The target is a BolA family transcriptional regulator from Pseudomonadota, or possibly one domain of that protein.

Target sequence: MMDQDVIKNAIIAAVPDAEVTILDPMNDGVHLQCVVIAPSLEQYSRVERQKLVNNSIKQYFDSGELHALGIKIKTK

The binder is an antibody Fv, with heavy (VH) and light (VL) variable domains.

Starting design: VH: QVQLQQSGAEVKKPGESLKISCKGSGYDFTDYYYGWVRQMPGKGLEWMGIIHPGLSITRYSPSFQGQVTISADKSISTAYMQWSSLKASDTAMYYCARIGDPPGRPGIKSFAFGYDIWGQGTMVTVSS VL: DIQMTQSPSTLSASVGDRVTITCRASQSIVFLLAWYQQKPGKAPKLLIYQTDDLESGVPSRFSGSESGTEFTLTISSLQPDDFATYYCQQAYNFPMTFGQGTKLEIK

Folding the sequences together gives this model.
Amino acid sequence: MMDQDVIKNAIIAAVPDAEVTILDPMNDGVHLQCVVIAPSLEQYSRVERQKLVNNSIKQYFDSGELHALGIKIKTK
Amino acid sequence: QVQLQQSGAEVKKPGESLKISCKGSGYDFTDYYYGWVRQMPGKGLEWMGIIHPGLSITRYSPSFQGQVTISADKSISTAYMQWSSLKASDTAMYYCARIGDPPGRPGIKSFAFGYDIWGQGTMVTVSS
Amino acid sequence: DIQMTQSPSTLSASVGDRVTITCRASQSIVFLLAWYQQKPGKAPKLLIYQTDDLESGVPSRFSGSESGTEFTLTISSLQPDDFATYYCQQAYNFPMTFGQGTKLEIK
Repeated sequence: MMDQDVIKNAIIAAVPDAEVTILDPMNDGVHLQCVVIAPSLEQYSRVERQKLVNNSIKQYFDSGELHALGIKIKTK
Repeated sequence: QVQLQQSGAEVKKPGESLKISCKGSGYDFTDYYYGWVRQMPGKGLEWMGIIHPGLSITRYSPSFQGQVTISADKSISTAYMQWSSLKASDTAMYYCARIGDPPGRPGIKSFAFGYDIWGQGTMVTVSS
Repeated sequence: DIQMTQSPSTLSASVGDRVTITCRASQSIVFLLAWYQQKPGKAPKLLIYQTDDLESGVPSRFSGSESGTEFTLTISSLQPDDFATYYCQQAYNFPMTFGQGTKLEIK
């Protein structure tokens, strides 16, 4: 299972004002859900917001450490 | 063109076996979850189960566990549903659907983004 | 299993009306709810995912919201193309159950 704080810290490094919550609804450590709340993302389109967050954690998908992550982005 | 194409309508008798297909094209088939949804005549949508061919993950609704088999053949980009012994109560429309990616990033492998591409449906009629 | 209860079962409305359809989850599903539109003889079409994120190509008159375990689909000004059956679906945990549907009919 991947340490959730690693995911949170990577997102915050890319989006410093982010509040990041990670959920594991299935209790399997594999199918995670993430809420990112960051007012600074309001300046970006919906696609650009998603790309920015995705890129911050891309390495963990590439390494296989992170398998599945739903990402909900909010600006408020 | 990103699409899911399902096999044609079936007319069967109780006790017969059946395998219906759902072929994905225009994208990397193995990157996605595929769901199966039943709709009985005049009724609502029922979630039957899902498969991720690339990750070899399969899950069933308890209502359908042991009643159907969900499978895939990655080499021909096709998902399947099959019955070993059909019942009249299996008469329904069967849809396959792909779970979408978040905007701007394919391959995230999550359920959160809804079914963005649907097959046209396969009508299965089981009658004596 | 998480039950999704839609209301009303049938709704009659006129072009131009503001319409709301609700879906109640039997437990918390956080934001993991999708809305679909289905017309007779057609496959369902995704409208909204994650409670309030509009699928590409869906008109802005459609919106979603939530309060606790109650989720709402709103059509701000009903158009002729919007007469259809609407389904919610939770994506929180298996089985990913649908609501029973709301048929939106022309008045």

The site spans strands carrying Leu23, Gln33, Val35 and Lys72, loops around Met26 and Leu69, and a helical surface at Asn54 and Phe61. Binder residues are always marked VH or VL, and unmarked residues belong to the target. Numbering runs sequentially along each chain rather than following an antibody scheme. Every structure and binding outcome here is computed, not measured.

## Trial 1: VH 105 and VL 94

VH Arg105, in CDR-H3, rests against Asn54, and VL Phe94, in CDR-L3, against Met26. What happens with proline in place of VH Arg105 and tyrosine in place of VL Phe94?

Result: The modelled interaction gets stronger, and both edits are carried forward. Both contacts survive, and the tyrosine adds a hydrogen bond to the Met26 backbone. The backbones of VH Lys109 and VH Phe111 now bond to Leu69 and Gln33, respectively. A stiffer CDR-H3 and the new hydroxyl may each help, but their shares cannot be separated.

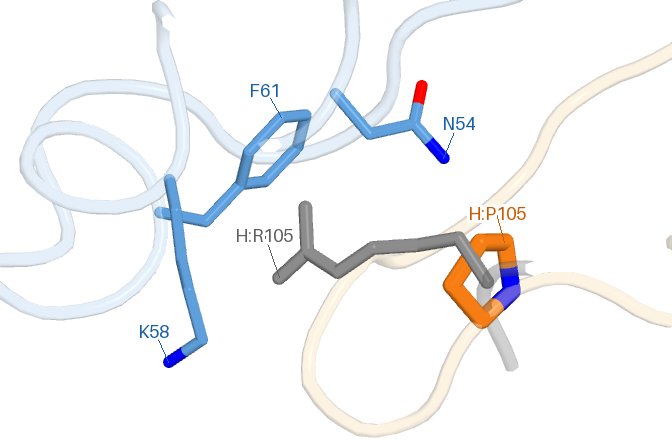
Proline in place of VH Arg105 near Asn54, Lys58 and Phe61, with the old side chain gray, the new one orange and target residues blue. These views use one predicted model apiece and draw its polar contacts as dashes; the text goes by what most predictions agree on, which may be fewer bonds.

## Trial 2: VH 111 and VL 94

VH Phe111, in CDR-H3, touches Met26, His31 and Ala68, with backbone bonds to Gln33 and Gly70. VL Tyr94 holds Met26. How does the design fare with glycine in place of VH Phe111 and leucine in place of VL Tyr94?

Result: Predicted binding is about unchanged, and the running best stays. Glycine makes no lasting contact, and leucine touches Met26 without the hydrogen bond. New packing by VH Ile50 on Met26 and VH Phe113 on Gln33 may compensate.

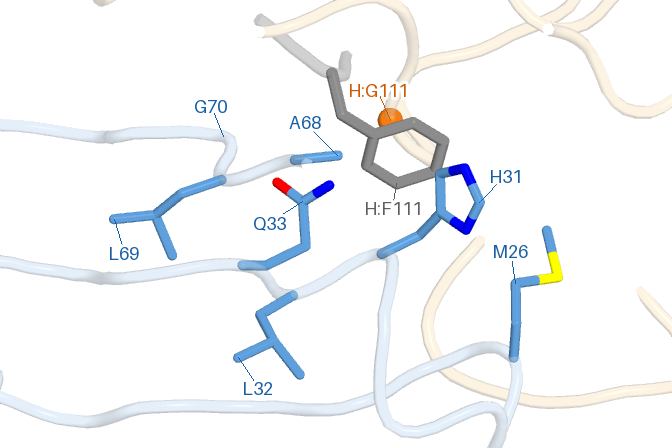
Glycine in place of VH Phe111, with Met26, His31 and Gln33.

## Trial 3: VH 33

VH Tyr33, in CDR-H1, lies against Met26 and His31 and hydrogen-bonds to Asp28. What follows from isoleucine in place of VH Tyr33?

Result: The edit is predicted to weaken binding and is dropped. Isoleucine only grazes His31, the binder shifts, and VH Phe111 loses its backbone bonds. The shorter, nonpolar side chain probably cannot replace a ring that packs while its hydroxyl reaches Asp28.

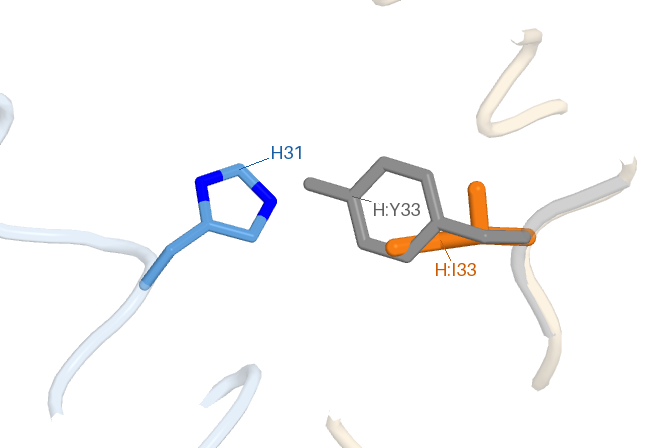
Isoleucine in place of VH Tyr33 near His31, with the old binder laid onto the new pose.

## Trial 4: VL 30

VL Val30, in CDR-L1, contacts Leu23. What does glutamate in place of VL Val30 do?

Result: This edit is predicted to boost binding and joins the running best. Glutamate still meets Leu23, presumably through its carbon stem, and forms no salt bridge. VH Ile108 gains Lys58, while VH Phe111 gives up Ala68 and Gly70, and VL Leu32 leaves Gln33. These contacts do not clearly explain the gain.

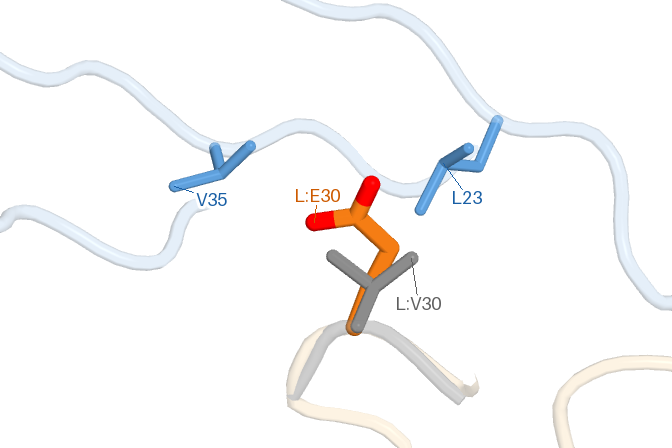
Glutamate in place of VL Val30, beside Leu23 and Val35.

## Trial 5: VH 110 and 111

VH Ser110 skims Ala68, Leu69 and Gly70, while VH Phe111 now sits against Met26, His31 and Gln33. What comes of isoleucine in place of VH Ser110 and leucine in place of VH Phe111?

Result: The modelled interaction gets much weaker, so neither edit is kept. Isoleucine remains at the fringe, and leucine retains only His31. A poor fit for leucine is plausible, though this pair cannot establish it.

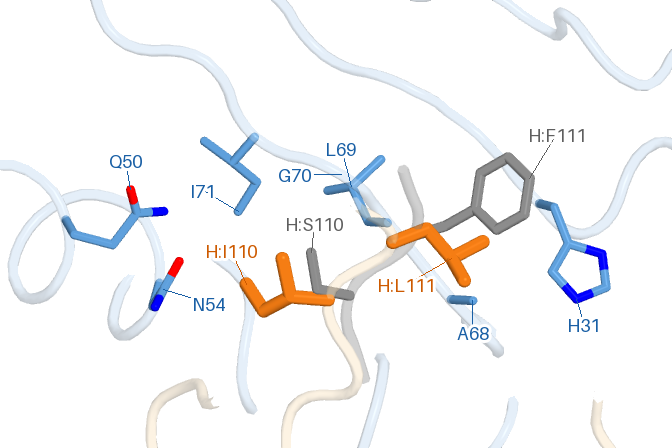
Isoleucine in place of VH Ser110 and leucine in place of VH Phe111, with His31, Ala68, Leu69 and Gly70.

## Trial 6: VH 106 and 111

VH Pro106, in CDR-H3, lightly brushes Lys58, and VH Phe111 covers Met26, His31 and Gln33. What about glycine in place of VH Pro106 with leucine in place of VH Phe111?

Result: By the model, this variant is far less likely to bind, and it is set aside. Glycine still brushes Lys58, but VH Ile108 loses that residue, and leucine again holds only His31. A looser loop may compound the reduced packing.

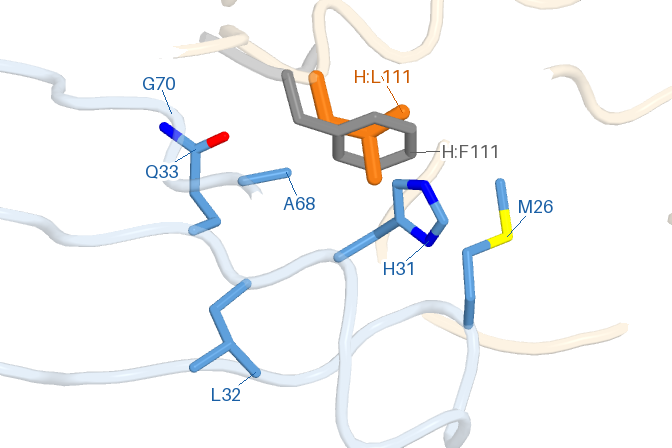
Leucine in place of VH Phe111, with Met26, His31 and Gln33.

## Trial 7: VH 111 and VL 31

VL Phe31, in CDR-L1, spreads over Leu23, Cys34, Val35 and Lys72, while VH Phe111 meets Met26, His31 and Gln33. How do leucine in place of VH Phe111 and methionine in place of VL Phe31 perform?

Result: Together they are predicted to diminish binding sharply, and both are discarded. Leucine has no stable contact, and methionine lies along Lys72 and Lys74. Packing thins in two places, and either or both could be responsible.

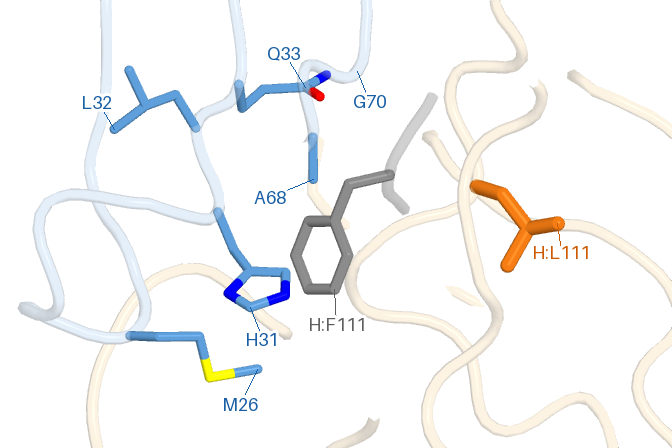
Leucine in place of VH Phe111, near Met26, His31 and Ala68.

## Trial 8: VH 59 and 111

VH Arg59, in CDR-H2, hydrogen-bonds to the Asn27 backbone, and VH Phe111 touches Met26, His31 and Gln33. What is the effect of valine in place of VH Arg59 and tyrosine in place of VH Phe111?

Result: The modelled interaction gets weaker, leaving the running best as it is. Tyrosine keeps Met26 and His31, adds Ala68, and makes backbone bonds to Gln33 and Gly70. Valine loses touch with the target, so the missing Asn27 bond is a reasonable but unproven suspect.

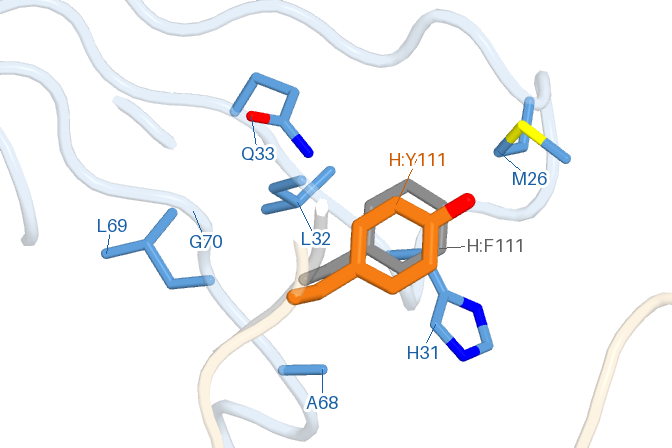
Tyrosine in place of VH Phe111, with Met26, His31, Gln33 and Gly70.

## Trial 9: VH 110 and VL 31

VH Ser110 skirts Ala68 to Gly70, and VL Phe31 covers Leu23, Cys34, Val35 and Lys72. What happens with isoleucine in place of VH Ser110 and methionine in place of VL Phe31?

Result: Predicted binding holds roughly level, and the pair is not adopted. Isoleucine stays peripheral, methionine again follows Lys72 and Lys74, and VH Phe111 gains a backbone bond to Leu69. Since these edits are tolerated together, suspicion in trials 5 and 7 moves toward the leucine.

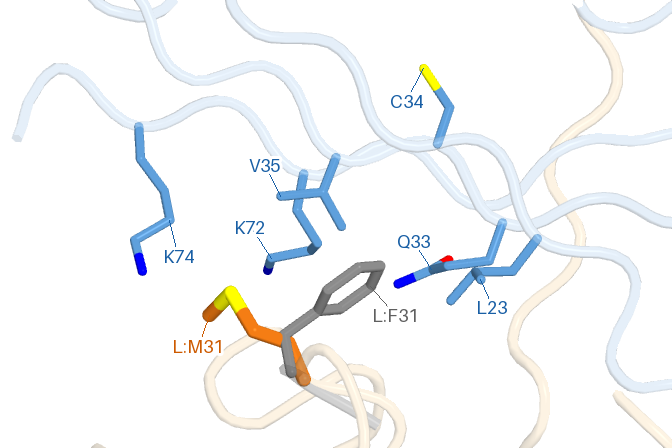
Methionine in place of VL Phe31, with Val35, Lys72 and Lys74.

## Trial 10: VH 33 and VL 31

VH Tyr33 engages Met26, Asp28 and His31, while VL Phe31 lies across the strands from Leu23 to Lys72. How does the design respond to methionine in place of VH Tyr33 and valine in place of VL Phe31?

Result: It is less likely to bind, by the model, and is passed over. Methionine keeps only His31, and valine touches Lys72 and Lys74. A similar pattern at VL 31 is tolerated in trial 9, so losing the tyrosine seems the likelier cause.

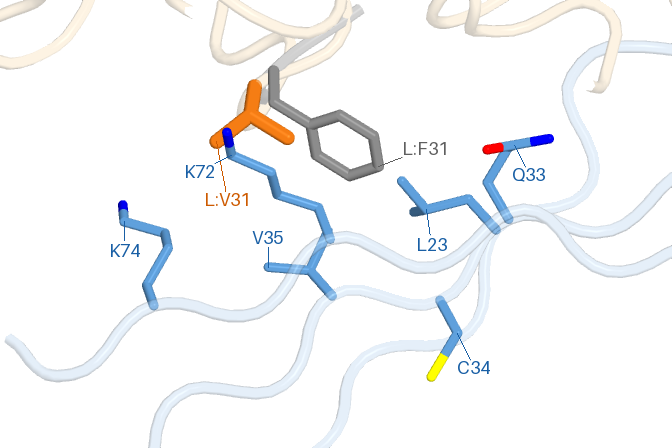
Valine in place of VL Phe31, with Leu23, Lys72 and Lys74.

## Trial 11: VH 111

VH Phe111 nestles against Met26, His31 and Gln33. What does leucine in place of VH Phe111 do alone?

Result: It is predicted to weaken binding and is not retained. Leucine keeps just His31, while VH Ile108 loses Lys58 and VL Phe31 loses Cys34. This isolates a cost, though a smaller one than in trials 5 to 7. Lost ring contacts cannot be the whole explanation, given the level outcome with glycine in trial 2. Branched leucine may also unsettle the loop.

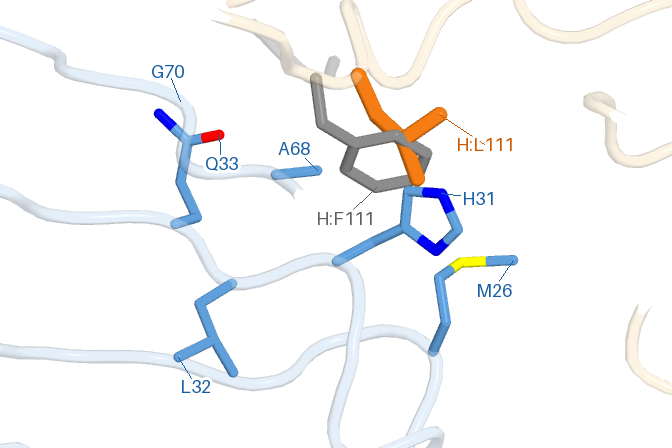
Leucine in place of VH Phe111, alongside Met26, His31 and Gln33.

## Trial 12: VH 33 and VL 31

VH Tyr33 contacts Met26, Asp28 and His31, and VL Phe31 contacts Leu23, Cys34, Val35 and Lys72. What follows from aspartate in place of VH Tyr33 and tryptophan in place of VL Phe31?

Result: The modelled interaction gets far weaker, and both edits are dropped. The binder shifts. Aspartate hydrogen-bonds to His31 but loses Met26 and Asp28, while tryptophan keeps the old contacts except Leu23. Losing the tyrosine and putting negative charge near Asp28 probably hurts, although tryptophan's bulk may contribute.

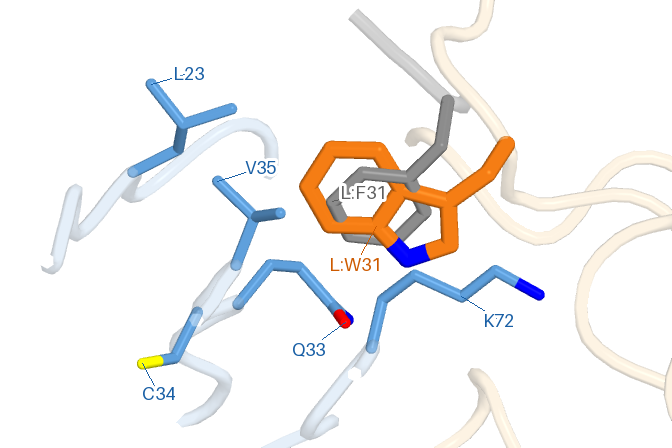
Tryptophan in place of VL Phe31, with Cys34, Val35 and Lys72.

## Trial 13: VH 33

VH Tyr33 pairs packing on Met26 and His31 with a bond to Asp28. How does arginine in place of VH Tyr33 fare?

Result: The design is much less likely to bind, by the model, and is discarded. No reliable binding arrangement emerges, so new contacts cannot be read. Arginine could in principle pair with Asp28, but charge apparently cannot substitute for tyrosine's fit.

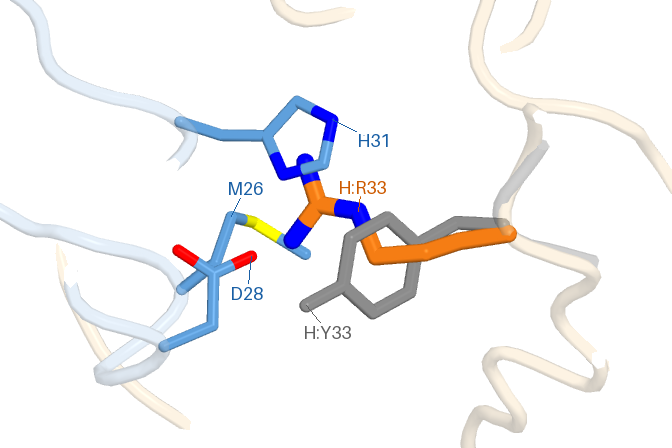
Arginine in place of VH Tyr33 near Met26, Asp28 and His31, with the variant laid onto the earlier design's pose.

## Trial 14: VH 106

VH Pro106 makes only glancing contact with Lys58. What is the effect of glycine in place of VH Pro106 by itself?

Result: Predicted binding diminishes, so proline stays. Glycine has no persistent contact, and nearby packing rearranges: VH Lys109 leaves Ala68, and VH Phe111 leaves Gln33. Proline restricts the backbone and glycine frees it, so this position probably serves to shape CDR-H3.

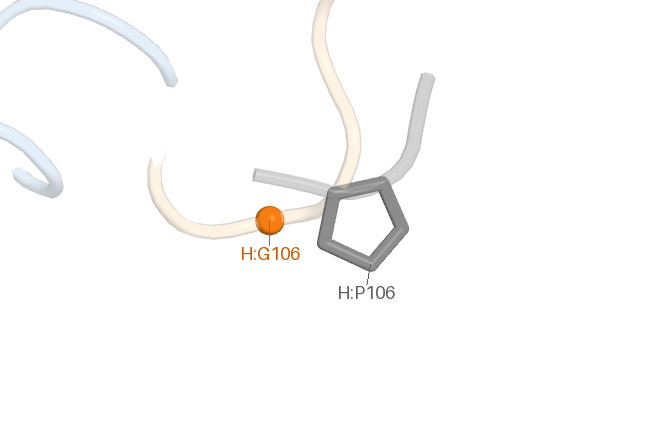
Glycine in place of VH Pro106, with no target residue close enough to be drawn.

## Trial 15: VH 105

VH Pro105 rests on Asn54. What comes of threonine in place of VH Pro105?

Result: The modelled interaction gets weaker, and the edit is left behind. Threonine keeps the packing and even adds a hydrogen bond to Asn54, so direct contacts do not explain the loss. Proline's rigidity may be worth more than that bond, consistent with trial 1.

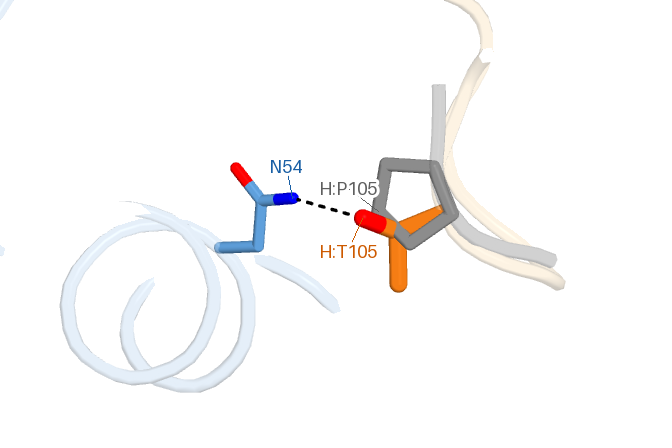
Threonine in place of VH Pro105, next to Asn54.

## Trial 16: VL 32

VL Leu32, in CDR-L1, sits against Leu23 and Pro25. What happens with arginine in place of VL Leu32?

Result: The edit is predicted to diminish binding greatly and is not kept. Arginine retains only Pro25, VL Glu30 also loses Leu23, and VL Phe31 loses Cys34. A long, charged side chain likely suits this nonpolar patch poorly and disturbs its neighbors.

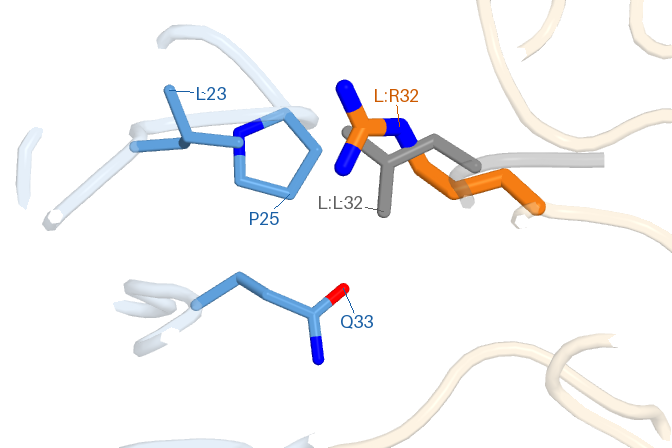
Arginine in place of VL Leu32, with Leu23, Pro25 and Gln33.

## Trial 17: VH 59 and 113

VH Arg59 bonds to the Asn27 backbone, and VH Phe113, in CDR-H3, touches Met26. How do glutamine in place of VH Arg59 and tryptophan in place of VH Phe113 perform?

Result: By the model, the variant is far less likely to bind, and the running best stands. Glutamine makes no lasting contact, while tryptophan still meets Met26. The Asn27 bond disappears as in trial 8, but crowding by the larger ring could also matter.

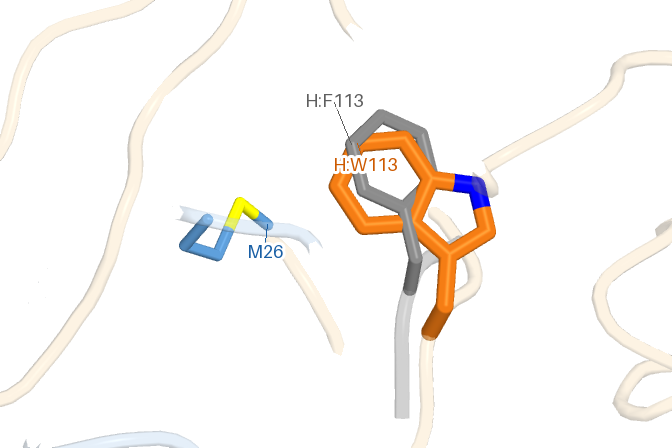
Tryptophan in place of VH Phe113, beside Met26.

## Trial 18: VH 33 and VL 53

VH Tyr33 engages Met26, Asp28 and His31, and VL Asp53, in CDR-L2, forms a salt bridge with Lys72. What about arginine in place of VH Tyr33 with tyrosine in place of VL Asp53?

Result: The pair is predicted to weaken binding severely and is dropped. The model cannot place the binder with confidence. Arginine alone has this effect in trial 13, so the value of the salt bridge remains unknown.

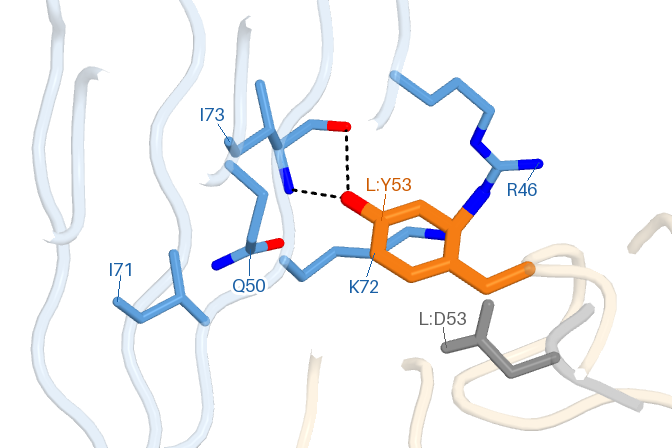
Tyrosine in place of VL Asp53, near the target's Arg46, Gln50 and Lys72.

## The final design

The overall best comes from trial 4, with proline in place of VH Arg105, tyrosine in place of VL Phe94 and glutamate in place of VL Val30. It is predicted to bind far more strongly than the starting design, with a confidently modelled interface.

Final design: VH: QVQLQQSGAEVKKPGESLKISCKGSGYDFTDYYYGWVRQMPGKGLEWMGIIHPGLSITRYSPSFQGQVTISADKSISTAYMQWSSLKASDTAMYYCARIGDPPGPPGIKSFAFGYDIWGQGTMVTVSS VL: DIQMTQSPSTLSASVGDRVTITCRASQSIEFLLAWYQQKPGKAPKLLIYQTDDLESGVPSRFSGSESGTEFTLTISSLQPDDFATYYCQQAYNYPMTFGQGTKLEIK

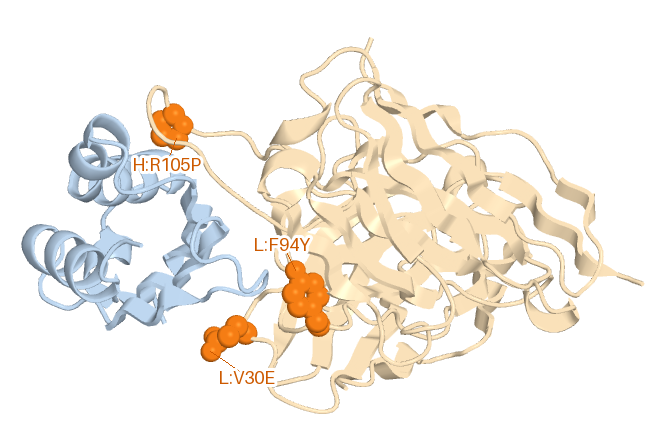
The whole final complex, with the target pale blue, the binder pale orange and side chains that differ from the start as orange spheres.

## What this target wants

Around Met26 and His31, the predictions favor aromatic packing with well-placed hydrogen bonds. VH Tyr33, which also reaches Asp28, is the clearest case, since every variant replacing it fares worse. VH Phe111, VH Phe113 and VL Tyr94 share this patch, although VH 111 and VL 94 can change together with little predicted effect. VH Arg59 appears useful for reaching the Asn27 backbone, but is never edited alone.

In CDR-H3, the predictions favor prolines at VH 105 and 106, probably to hold the loop so that VH Ile108 meets Lys58 and Phe61, and VH Lys109 meets Ala68 and Leu69. On the strand side, they favor nonpolar VL Leu32 against Leu23 and Pro25, with glutamate at VL 30. VL Phe31 covers the strands, though methionine is tolerated in one pairing. VL Asp52 and VL Asp53 pair with Lys72, and framework VL Glu66 with Lys74, but their individual worth is untested.

The predictions argue against charged or aliphatic replacements at VH 33, arginine at VL 32, leucine at VH 111, and more flexible residues in place of the prolines at VH 105 and 106, even when the replacement adds a hydrogen bond.